# Mutating a nanobody against a PemK/MazF family toxin

A phenylalanine on a target loop, directly after a pair of leucines, was the most distinctive residue of this binding site. The target was a type II toxin-antitoxin system PemK/MazF family toxin from Chloroflexota, possibly one domain of it, and the binder was a 124-residue nanobody. Every structure here was computed rather than measured, as was every gain, loss or tie in binding.

Target sequence: MPSSRGDVILVPFPFSDLSATKVRPAVVISSAEYGAALPDLLLAAITSRVNRPGPFDLQLEDWLAAGLLFPSALKPVIATIDPARVVHTIGRLSERDLAAVDSILRRALDL

Starting nanobody: QVQLQESGGGLVQAGGSLKLSCTASGLTSSLEGMGWFRQIARKKREFVASITTSDGSTNYLDSVKGRFIISRDDAKNTLYLQMNSLKPEDTAVYYCAAQLELIPYHHELLYDYWGQGTQVTVSS

Folding the sequences together gives this model.
């Protein structure tokens, strides 16, 4: 099944701190229009480091329903990834969490 | 650099109990999570149980809930798995595993260090 916006996936995600490419959870943030035009997914990273998050980290309300094991947050760390590299789908964000993702990304990107 | 060594495997009859131990050595203060996986021949390693190092939160494979108990002794750097009401389906090589970064999902690729495994065999 193709990944779509709001899916929580397990994927090799590159980090700017030069740790090797490491498999971790991420949220698909690319739109259906983007996916129709381009082969890649746009992703935002998920972290379990939720104590005193920064102003642009988004704590997920429904992380358990999304398939995650611990309180988790979305970081505004964005990457482009080939869908063939997706290890598998963990779950999907709730509607309210996805709406919150929309809001925090607009603020981070000044849109 | 962390080394993990399992012990406590063996042969046990169905309905019996067994306690696995895993001693961690090296730079163990950097670990954020530990867990147990098991492998039945020619299959992928299956998550069994995990525990966080910060607050001791646990998670279990559904088929072992209520029968298996993961615990940790911080002073001894030792992870345990108490396995009760064992079934022949629990026969596997059991692996201790550890994470440098706590990742909120179960997958063998998310664990940085692994022991060599200990065989558990449950006879009918």
């Amino acid at each position: 099944m193709p990944s779509s916006r709001g899916d929580v996936i397990l994927v090799p995600f590159p980090f700017s701190d030069l740790s090797a490419t490491k498999v971790r959870p991420a949220v698909v943030i690319s739109s259906a229009e983007y996916g129709a035009a381009l082969p890649d997914l746009l992703l935002a990273a998920i972290t379990s480091r939720v104590n005193r998050p920064g102003p642009f980290d988004l704590q997920l309300e429904d992380w358990l329903a999304a398939g995650l094991l611990f309180p988790s947050a979305l970081k505004p760390v964005i990457a482009t990834i080939d869908p063939a590299r997706v290890v598998h789908t963990i779950g999907r964000l709730s509607e309210r969490d996805l709406a919150a993702v929309d809001s925090i990304l607009r603020r981070a990107l000044d849109l | 650099q962390v080394q993990l060594q399992e012990s406590g495997g063996g042969l046990v009859q169905a309905g019996g109990s067994l306690k696995l131990s895993c001693t961690a050595s090296g730079l163990t203060s950097s670990l954020e999570g530990m867990g147990w996986f098991r492998q039945i021949a020619r299959k992928k390693r299956e998550f069994v149980a995990s525990i966080t190092t910060s607050d001791g939160s646990t998670n279990y494979l559904d088929s072992v809930k209520g029968r298996f108990i993961i615990s940790r002794d911080d002073a001894k750097n030792t992870l345990y798995l108490q396995m009760n009401s064992l079934k022949p389906e629990d026969t596997a090589v059991y692996y201790c595993a550890a994470q440098l970064e706590l990742i909120p999902y179960h997958h063998e690729l998310l664990y940085d260090y692994w022991g060599q495994g200990t065989q558990v065999t449950v006879s009918s």

Numbering runs sequentially along each chain and follows no antibody scheme. Residues belong to the nanobody unless identified as the target's.

In the starting model, the nanobody's third binding loop, CDR3, made most of the contacts, spanning the target's Leu68–Phe70 loop and strands bearing target Leu10, Val23 and His88. Each candidate was built from, and compared with, the best design so far, called the incumbent.

## p.Asn59Ser + p.Glu101Trp + p.Pro104Leu

The combination p.Asn59Ser + p.Glu101Trp + p.Pro104Leu was predicted to bind far more weakly. Asn59 had only grazed target Leu69, but Glu101 had formed a salt bridge with target Arg24, and Pro104 had nestled against target Pro25, Ser48, Leu68 and Phe70. Tryptophan removed the charge and leucine replaced a compact ring. The candidate had no reliable modelled pose, and no single mutation could be blamed.

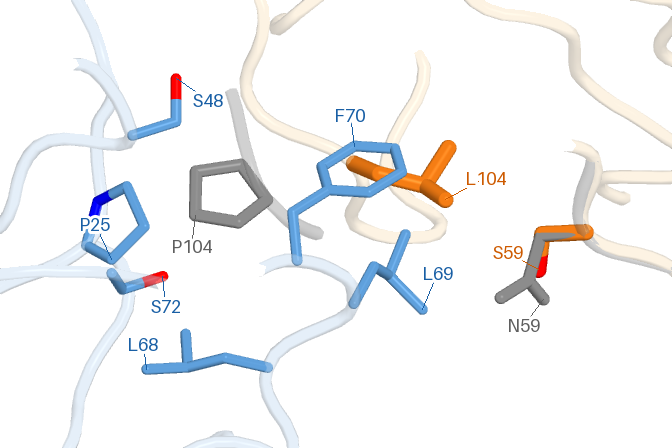
Close-up of p.Pro104Leu and p.Asn59Ser, laid onto the earlier pose near target Pro25, Leu69 and Phe70, with old side chains gray, new ones orange and target residues blue. Each close-up shows one of several predicted models, with close polar atoms joined by dashes; the text follows the consensus of the predictions, so the two can differ.

## p.Pro104Gly

On its own, p.Pro104Gly ranked lower. Besides packing through its ring, the proline had made a backbone-to-backbone hydrogen bond with target Leu69. Glycine can form that bond too, but offers no side chain and loosens a loop. With the placement uncertain, lost packing and added flexibility were both possible causes in this background.

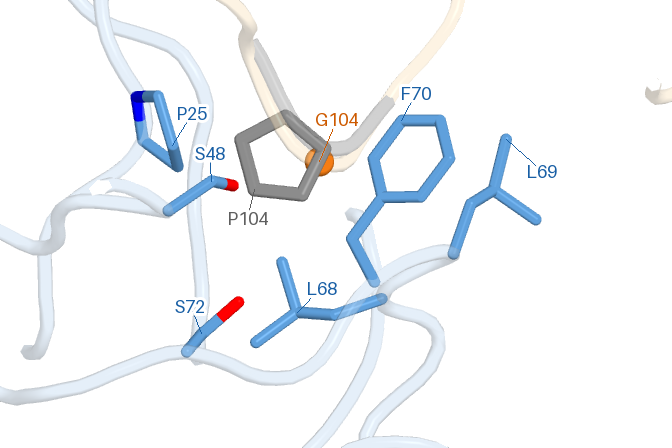
Position 104 with p.Pro104Gly, beside target Pro25, Ser48, Leu68, Leu69 and Phe70.

## p.Tyr105Trp

The p.Tyr105Trp candidate was a poorer predicted binder. Tyr105 had lain against target Leu10, His88 and Ile90 and hydrogen-bonded to that histidine. Tryptophan is also aromatic, but is larger and lacks the hydroxyl. No dependable pose emerged, suggesting that aromatic character alone was insufficient.

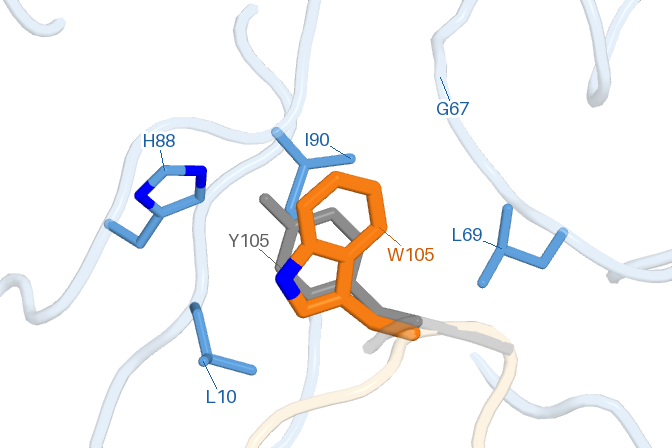
The p.Tyr105Trp mutation near target Leu10, His88 and Ile90.

## p.Leu102Ser

The mutation p.Leu102Ser was predicted to diminish binding. Leu102 had hydrogen-bonded through its backbone to target Ser48 and rested its side chain on target Phe70. The variant could not be placed with confidence, but a small polar serine probably covered the aromatic ring poorly.

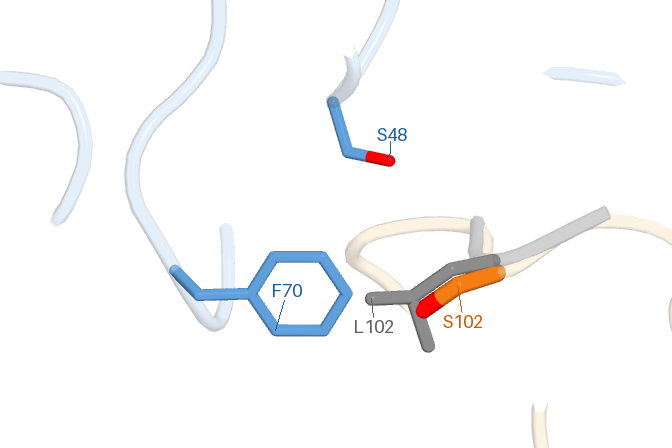
Target Ser48 and Phe70 alongside p.Leu102Ser.

## p.Glu101Asp + p.Tyr105Trp + p.His107Tyr

Together, p.Glu101Asp + p.Tyr105Trp + p.His107Tyr ranked far lower. Aspartate kept the charge that had paired with target Arg24, on a shorter arm, while tyrosine enlarged a residue that had touched target Leu10. The drop exceeded that for p.Tyr105Trp alone, hinting at an added cost, though no trustworthy pose showed where.

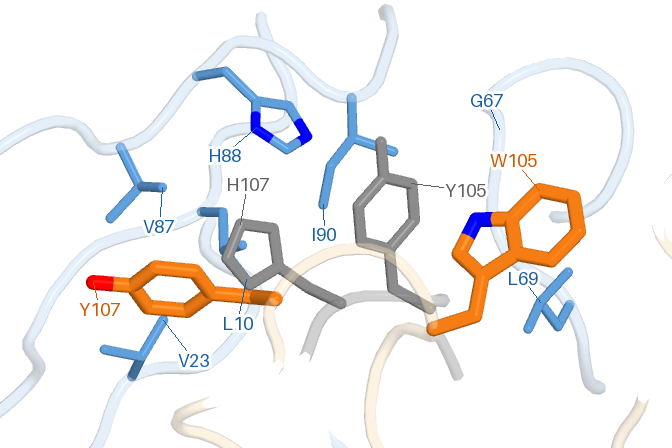
The mutations p.Tyr105Trp and p.His107Tyr, laid onto the earlier pose near target Leu10, Val23, His88 and Ile90.

## p.Pro104Tyr + p.Leu109Trp + p.Leu110Phe

With p.Pro104Tyr + p.Leu109Trp + p.Leu110Phe, the nanobody was a much poorer predicted binder. Both leucines had contacted target Val23, with Leu110 also reaching target Leu10, and Pro104 had fitted beside the target's Leu68–Phe70 loop. Bulky aromatics may have crowded these surfaces, but the complex was too uncertain to confirm this.

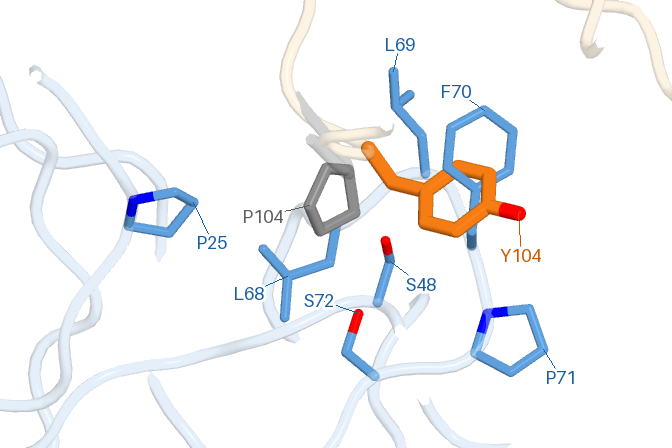
The p.Pro104Tyr mutation, laid onto the earlier pose among target Pro25, Ser48, Leu68 and Phe70.

## p.Glu32Leu + p.Ile103Leu + p.Asp112Ser

The set p.Glu32Leu + p.Ile103Leu + p.Asp112Ser was predicted to diminish binding sharply. Glu32, in CDR1, had been salt-bridged to target Arg49, Ile103 had leaned on target Pro25, and Asp112 had brushed target Lys22. The candidate shed negative charges near basic residues and altered a hydrophobic side chain's branching. It had no settled pose, and these effects could not be separated.

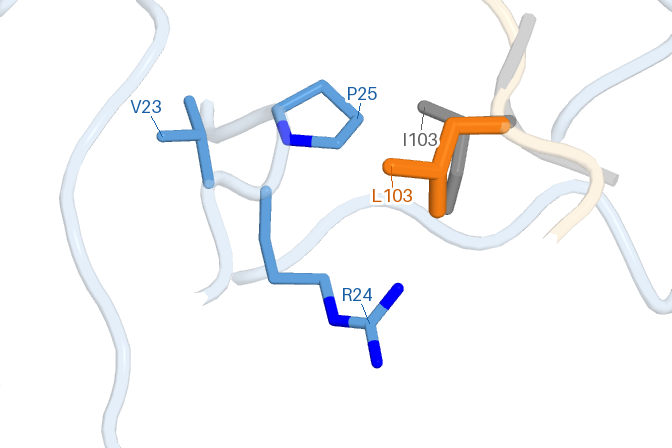
Close-up of p.Ile103Leu with target Val23, Arg24 and Pro25.

## p.Glu101Trp + p.Leu102Lys + p.Tyr105Ile

The candidate carrying p.Glu101Trp + p.Leu102Lys + p.Tyr105Ile ranked far below the incumbent. It removed the acidic partner of target Arg24, put a positive charge where leucine had met target Phe70, and gave up the tyrosine that had bonded to target His88. Any of these might have mattered, and no credible pose was found.

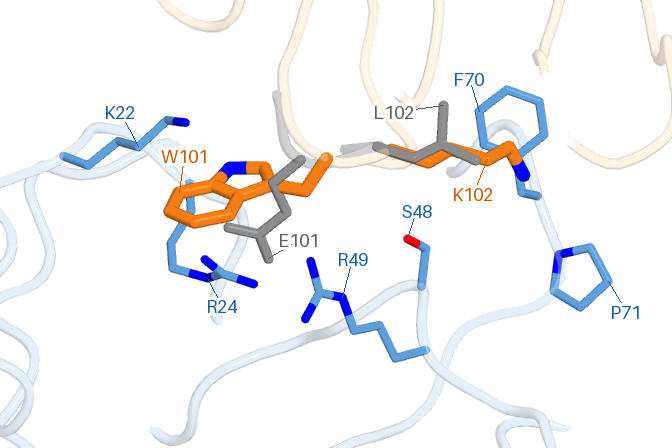
The mutations p.Glu101Trp and p.Leu102Lys, laid onto the earlier pose near target Arg24, Ser48, Arg49 and Phe70.

## p.Asn59Tyr + p.Ile103Tyr + p.Tyr105Gln

For p.Asn59Tyr + p.Ile103Tyr + p.Tyr105Gln, predicted binding was much weaker. Large rings replaced the residues next to target Leu69 and Pro25. Glutamine at 105 could still form hydrogen bonds, but had no flat face to lay against target Leu10 and Ile90. The new contacts remained unresolved, as did each mutation's share.

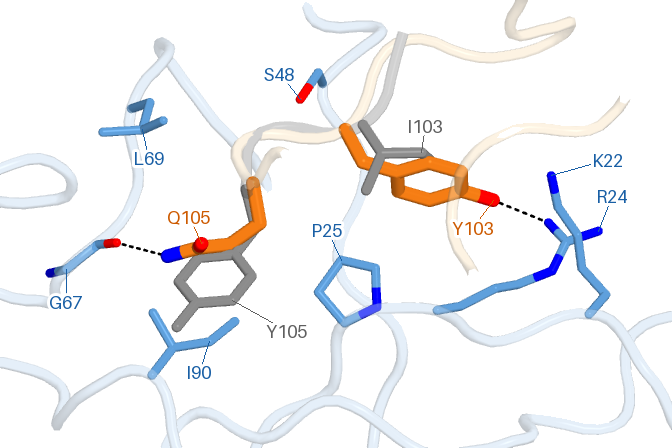
Close-up of p.Tyr105Gln and p.Ile103Tyr with target Arg24, Pro25, Leu69 and Ile90.

## p.Leu110Glu

The single mutation p.Leu110Glu was predicted to bind far more weakly. Leu110 had covered the nonpolar side chains of target Leu10 and Val23. Although no firm pose was obtained, the likely explanation was the cost of taking a charged group out of water and pressing it onto a hydrophobic patch.

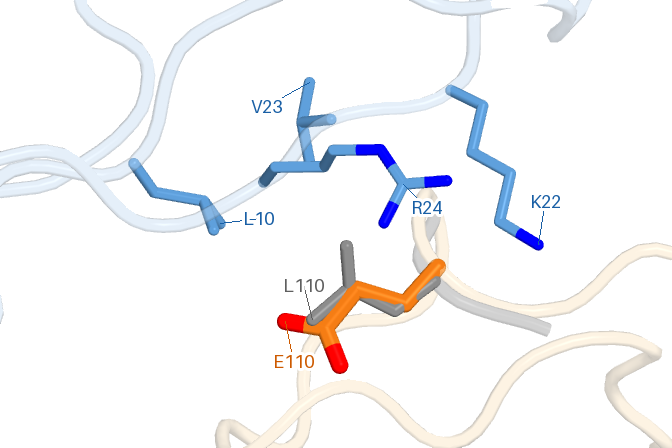
The p.Leu110Glu mutation beside target Leu10, Lys22, Val23 and Arg24.

## p.Leu102Ile

With p.Leu102Ile, predicted binding was essentially unchanged, and the incumbent stayed. Isoleucine preserved both the backbone hydrogen bond to target Ser48 and the packing on target Phe70. Compared with serine, this suggested that hydrophobic bulk mattered more here than exact branching.

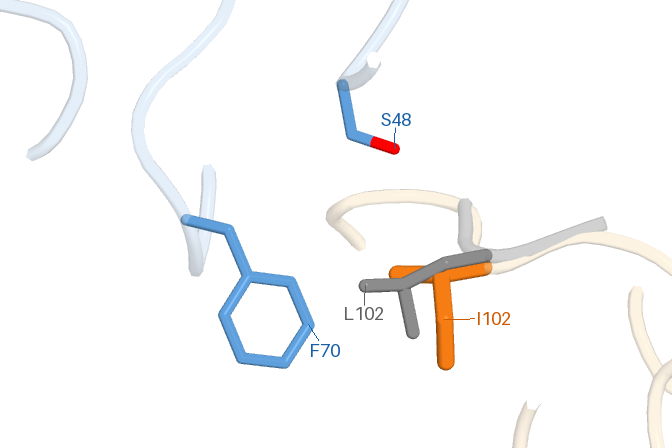
Position 102 with p.Leu102Ile, next to target Ser48 and Phe70.

## p.Tyr105Met

The p.Tyr105Met candidate ranked much lower. Methionine is hydrophobic, but has neither the ring that had packed against target Leu10, His88 and Ile90 nor the hydroxyl suited to bonding with the histidine. Its pose was indeterminate. Alongside the tryptophan result, this pointed to a need for tyrosine's particular shape and polarity.

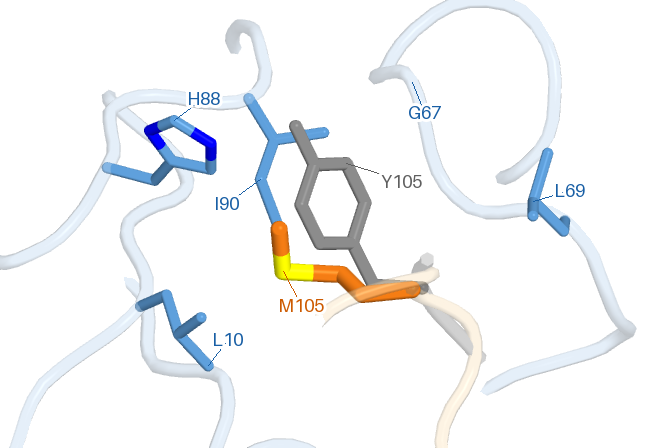
Target Leu10, His88 and Ile90 around p.Tyr105Met.

## p.Glu101Gln + p.Pro104Tyr + p.His106Trp

Combining p.Glu101Gln + p.Pro104Tyr + p.His106Trp gave a far poorer predicted binder. Glutamine neutralized the partner of target Arg24, while large aromatics replaced Pro104 and His106, both of which had contacted target Leu69. Lost charge and crowding were each plausible, but there was no reliable complex to inspect.

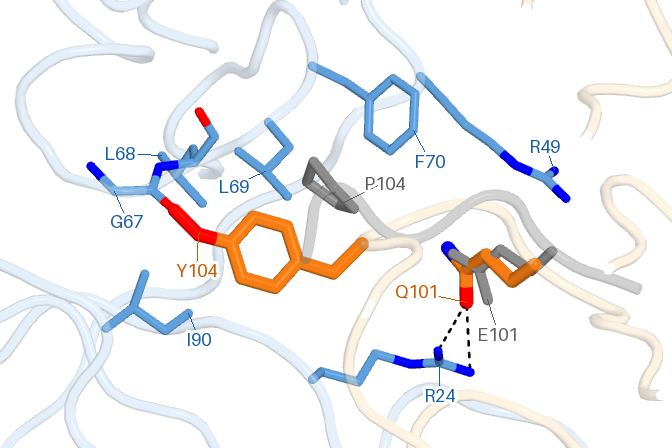
The mutations p.Pro104Tyr and p.Glu101Gln with target Arg24, Arg49, Leu69 and Phe70.

## p.His106Val

The mutation p.His106Val was predicted to boost binding, and this candidate became the incumbent. Histidine had packed against target Leu69, and valine did the same. With the partner unchanged, the gain may have come from matching a leucine with a compact, nonpolar side chain instead of a polar ring.

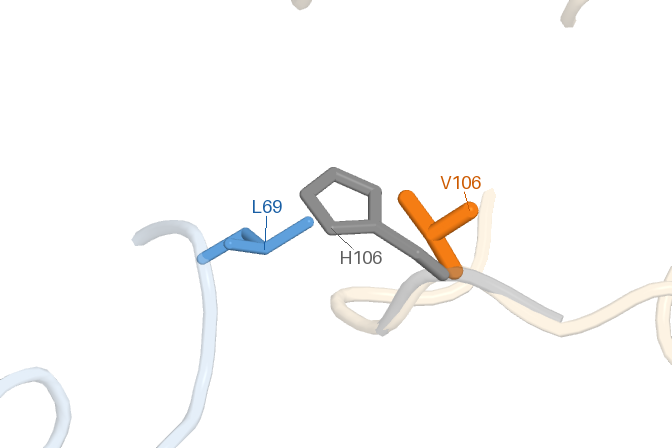
The p.His106Val mutation against target Leu69.

## p.Thr52Phe

Adding p.Thr52Phe left the ranking about level, so it was not kept. Thr52, in CDR2, had touched target Phe70 in the starting model but made no consistent contact in the incumbent. Phenylalanine reached that ring, and Leu102 gained packing against target Ser48. These extra contacts did not translate into a predicted advantage.

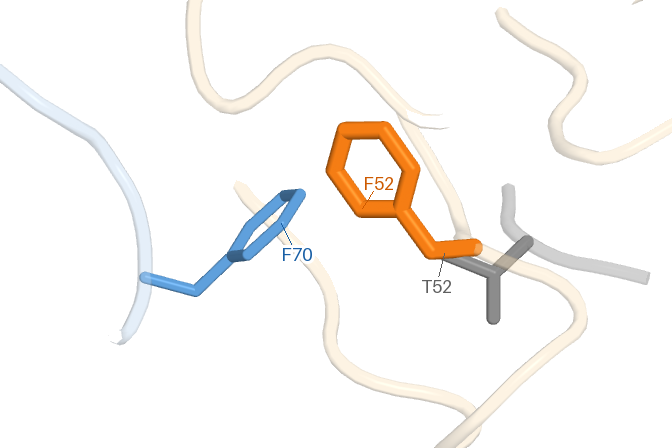
Close-up of p.Thr52Phe and target Phe70.

## p.Thr52Phe + p.Pro104Gly + p.Leu109Val

The combination p.Thr52Phe + p.Pro104Gly + p.Leu109Val was predicted to bind more tightly, and all three mutations entered the incumbent. Phe52 again met target Phe70. Gly104 gave up the proline's packing, but kept the backbone bond with target Leu69 and added one to target Ser48. Val109 contacted target Val23 and Val87, as leucine had.

Elsewhere, Asp55 came against target Phe70, Asn59 against target Leu69, and Leu102 against target Ser48. Leu102 lost its hydrogen bond to that serine, Glu32 its salt bridge with target Arg49, and Tyr105 its contact with target Leu10.

Glycine had ranked lower in the starting background, and phenylalanine alone had been neutral. Perhaps added CDR2 packing compensated for the missing proline ring, but no mutation could be credited individually.

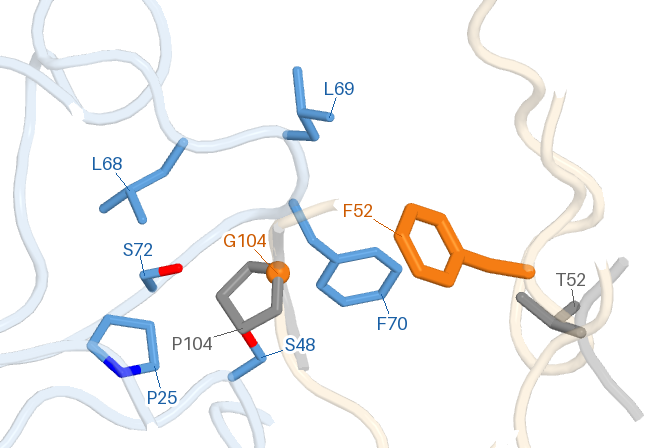
The mutations p.Pro104Gly and p.Thr52Phe with target Pro25, Ser48, Leu69 and Phe70.

## p.Ser57Arg

The p.Ser57Arg candidate was a better predicted binder and replaced the incumbent. Ser57, in CDR2, had made no stable contact, whereas the longer arginine skimmed target Trp63, Leu69, Phe70 and Pro71. Arginine can lie along aromatic surfaces, but such faint contacts did not clearly explain the gain.

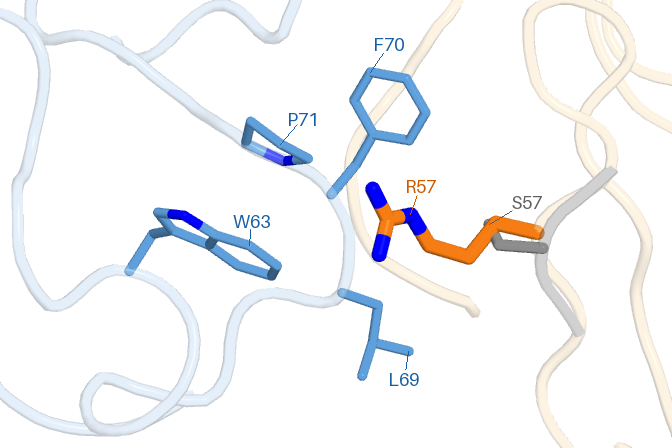
The p.Ser57Arg mutation near target Trp63, Leu69, Phe70 and Pro71.

## p.Val109Tyr

With p.Val109Tyr, the nanobody ranked lower. In the incumbent's model, Val109 packed only on target Val23, while tyrosine reached target Val87 as well. The contacts therefore did not account for the loss, although a large, polar-tipped ring may have suited these valines less than an aliphatic side chain.

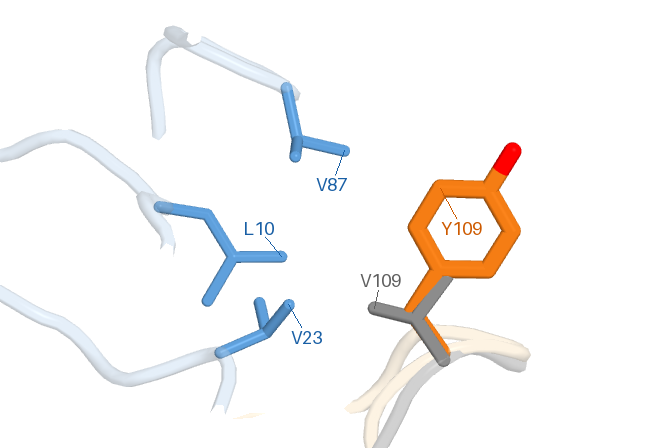
Position 109 with p.Val109Tyr, beside target Leu10, Val23 and Val87.

## p.Phe52Val + p.Arg57Ile + p.Gly104Pro

The set p.Phe52Val + p.Arg57Ile + p.Gly104Pro was predicted to bind more weakly. Val52 still packed on target Phe70, but Ile57 grazed only that residue. Proline recovered its original contacts, and the hydrogen bond to target Ser48 passed back from position 104 to Leu102. Tyr105 regained target Leu10 but left target Leu69, and Asp55 parted from target Phe70. Thinner CDR2 coverage might have outweighed the restored packing, though the mutations' effects were not isolated.

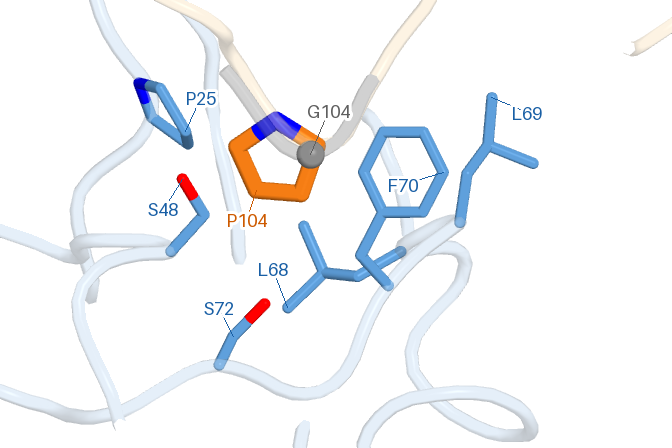
The p.Gly104Pro mutation among target Pro25, Ser48, Leu68, Leu69 and Phe70.

## The resulting design

The best design overall carried p.Thr52Phe + p.Ser57Arg + p.Pro104Gly + p.His106Val + p.Leu109Val. It ranked far higher than the start, and its interface was modelled with moderate confidence.

Final nanobody: QVQLQESGGGLVQAGGSLKLSCTASGLTSSLEGMGWFRQIARKKREFVASIFTSDGRTNYLDSVKGRFIISRDDAKNTLYLQMNSLKPEDTAVYYCAAQLELIGYVHEVLYDYWGQGTQVTVSS

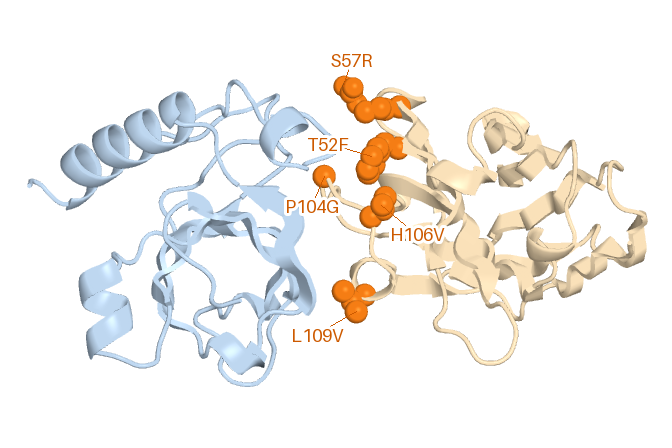
The whole final complex, with the target pale blue, the nanobody pale orange and side chains that differ from the start shown as orange spheres.

## What the predictions favored

The predictions favored close, largely nonpolar coverage of the target's Leu69–Phe70 loop. Target Phe70 was met by Phe52, Asp55 and Leu102, with isoleucine serving about equally at 102. Valine at 106 was preferred to histidine against target Leu69, and arginine at 57 to serine, for less clear reasons. Position 104 bonded through its backbone to target Leu69 and appeared to need a small residue: proline in the starting context, glycine in the final one.

On the target's strands, the models favored Tyr105 against target His88 and Ile90, hydrophobic Leu110 over target Leu10 and Val23, and an aliphatic residue at 109. Ile103 on target Pro25 and His107 on target Leu10 and His88 also contributed contacts. Glu101 and Asp112 formed salt bridges with target Arg24 and Lys22. None of these four positions was mutated alone, so their individual importance remained uncertain.

The predictions disfavored replacing Tyr105, putting serine at 102, placing a negative charge at 110, and using tyrosine at 109. Bulky residues at 104 and replacements of Glu101 appeared only in combinations that ranked far lower, which made them changes to treat with caution.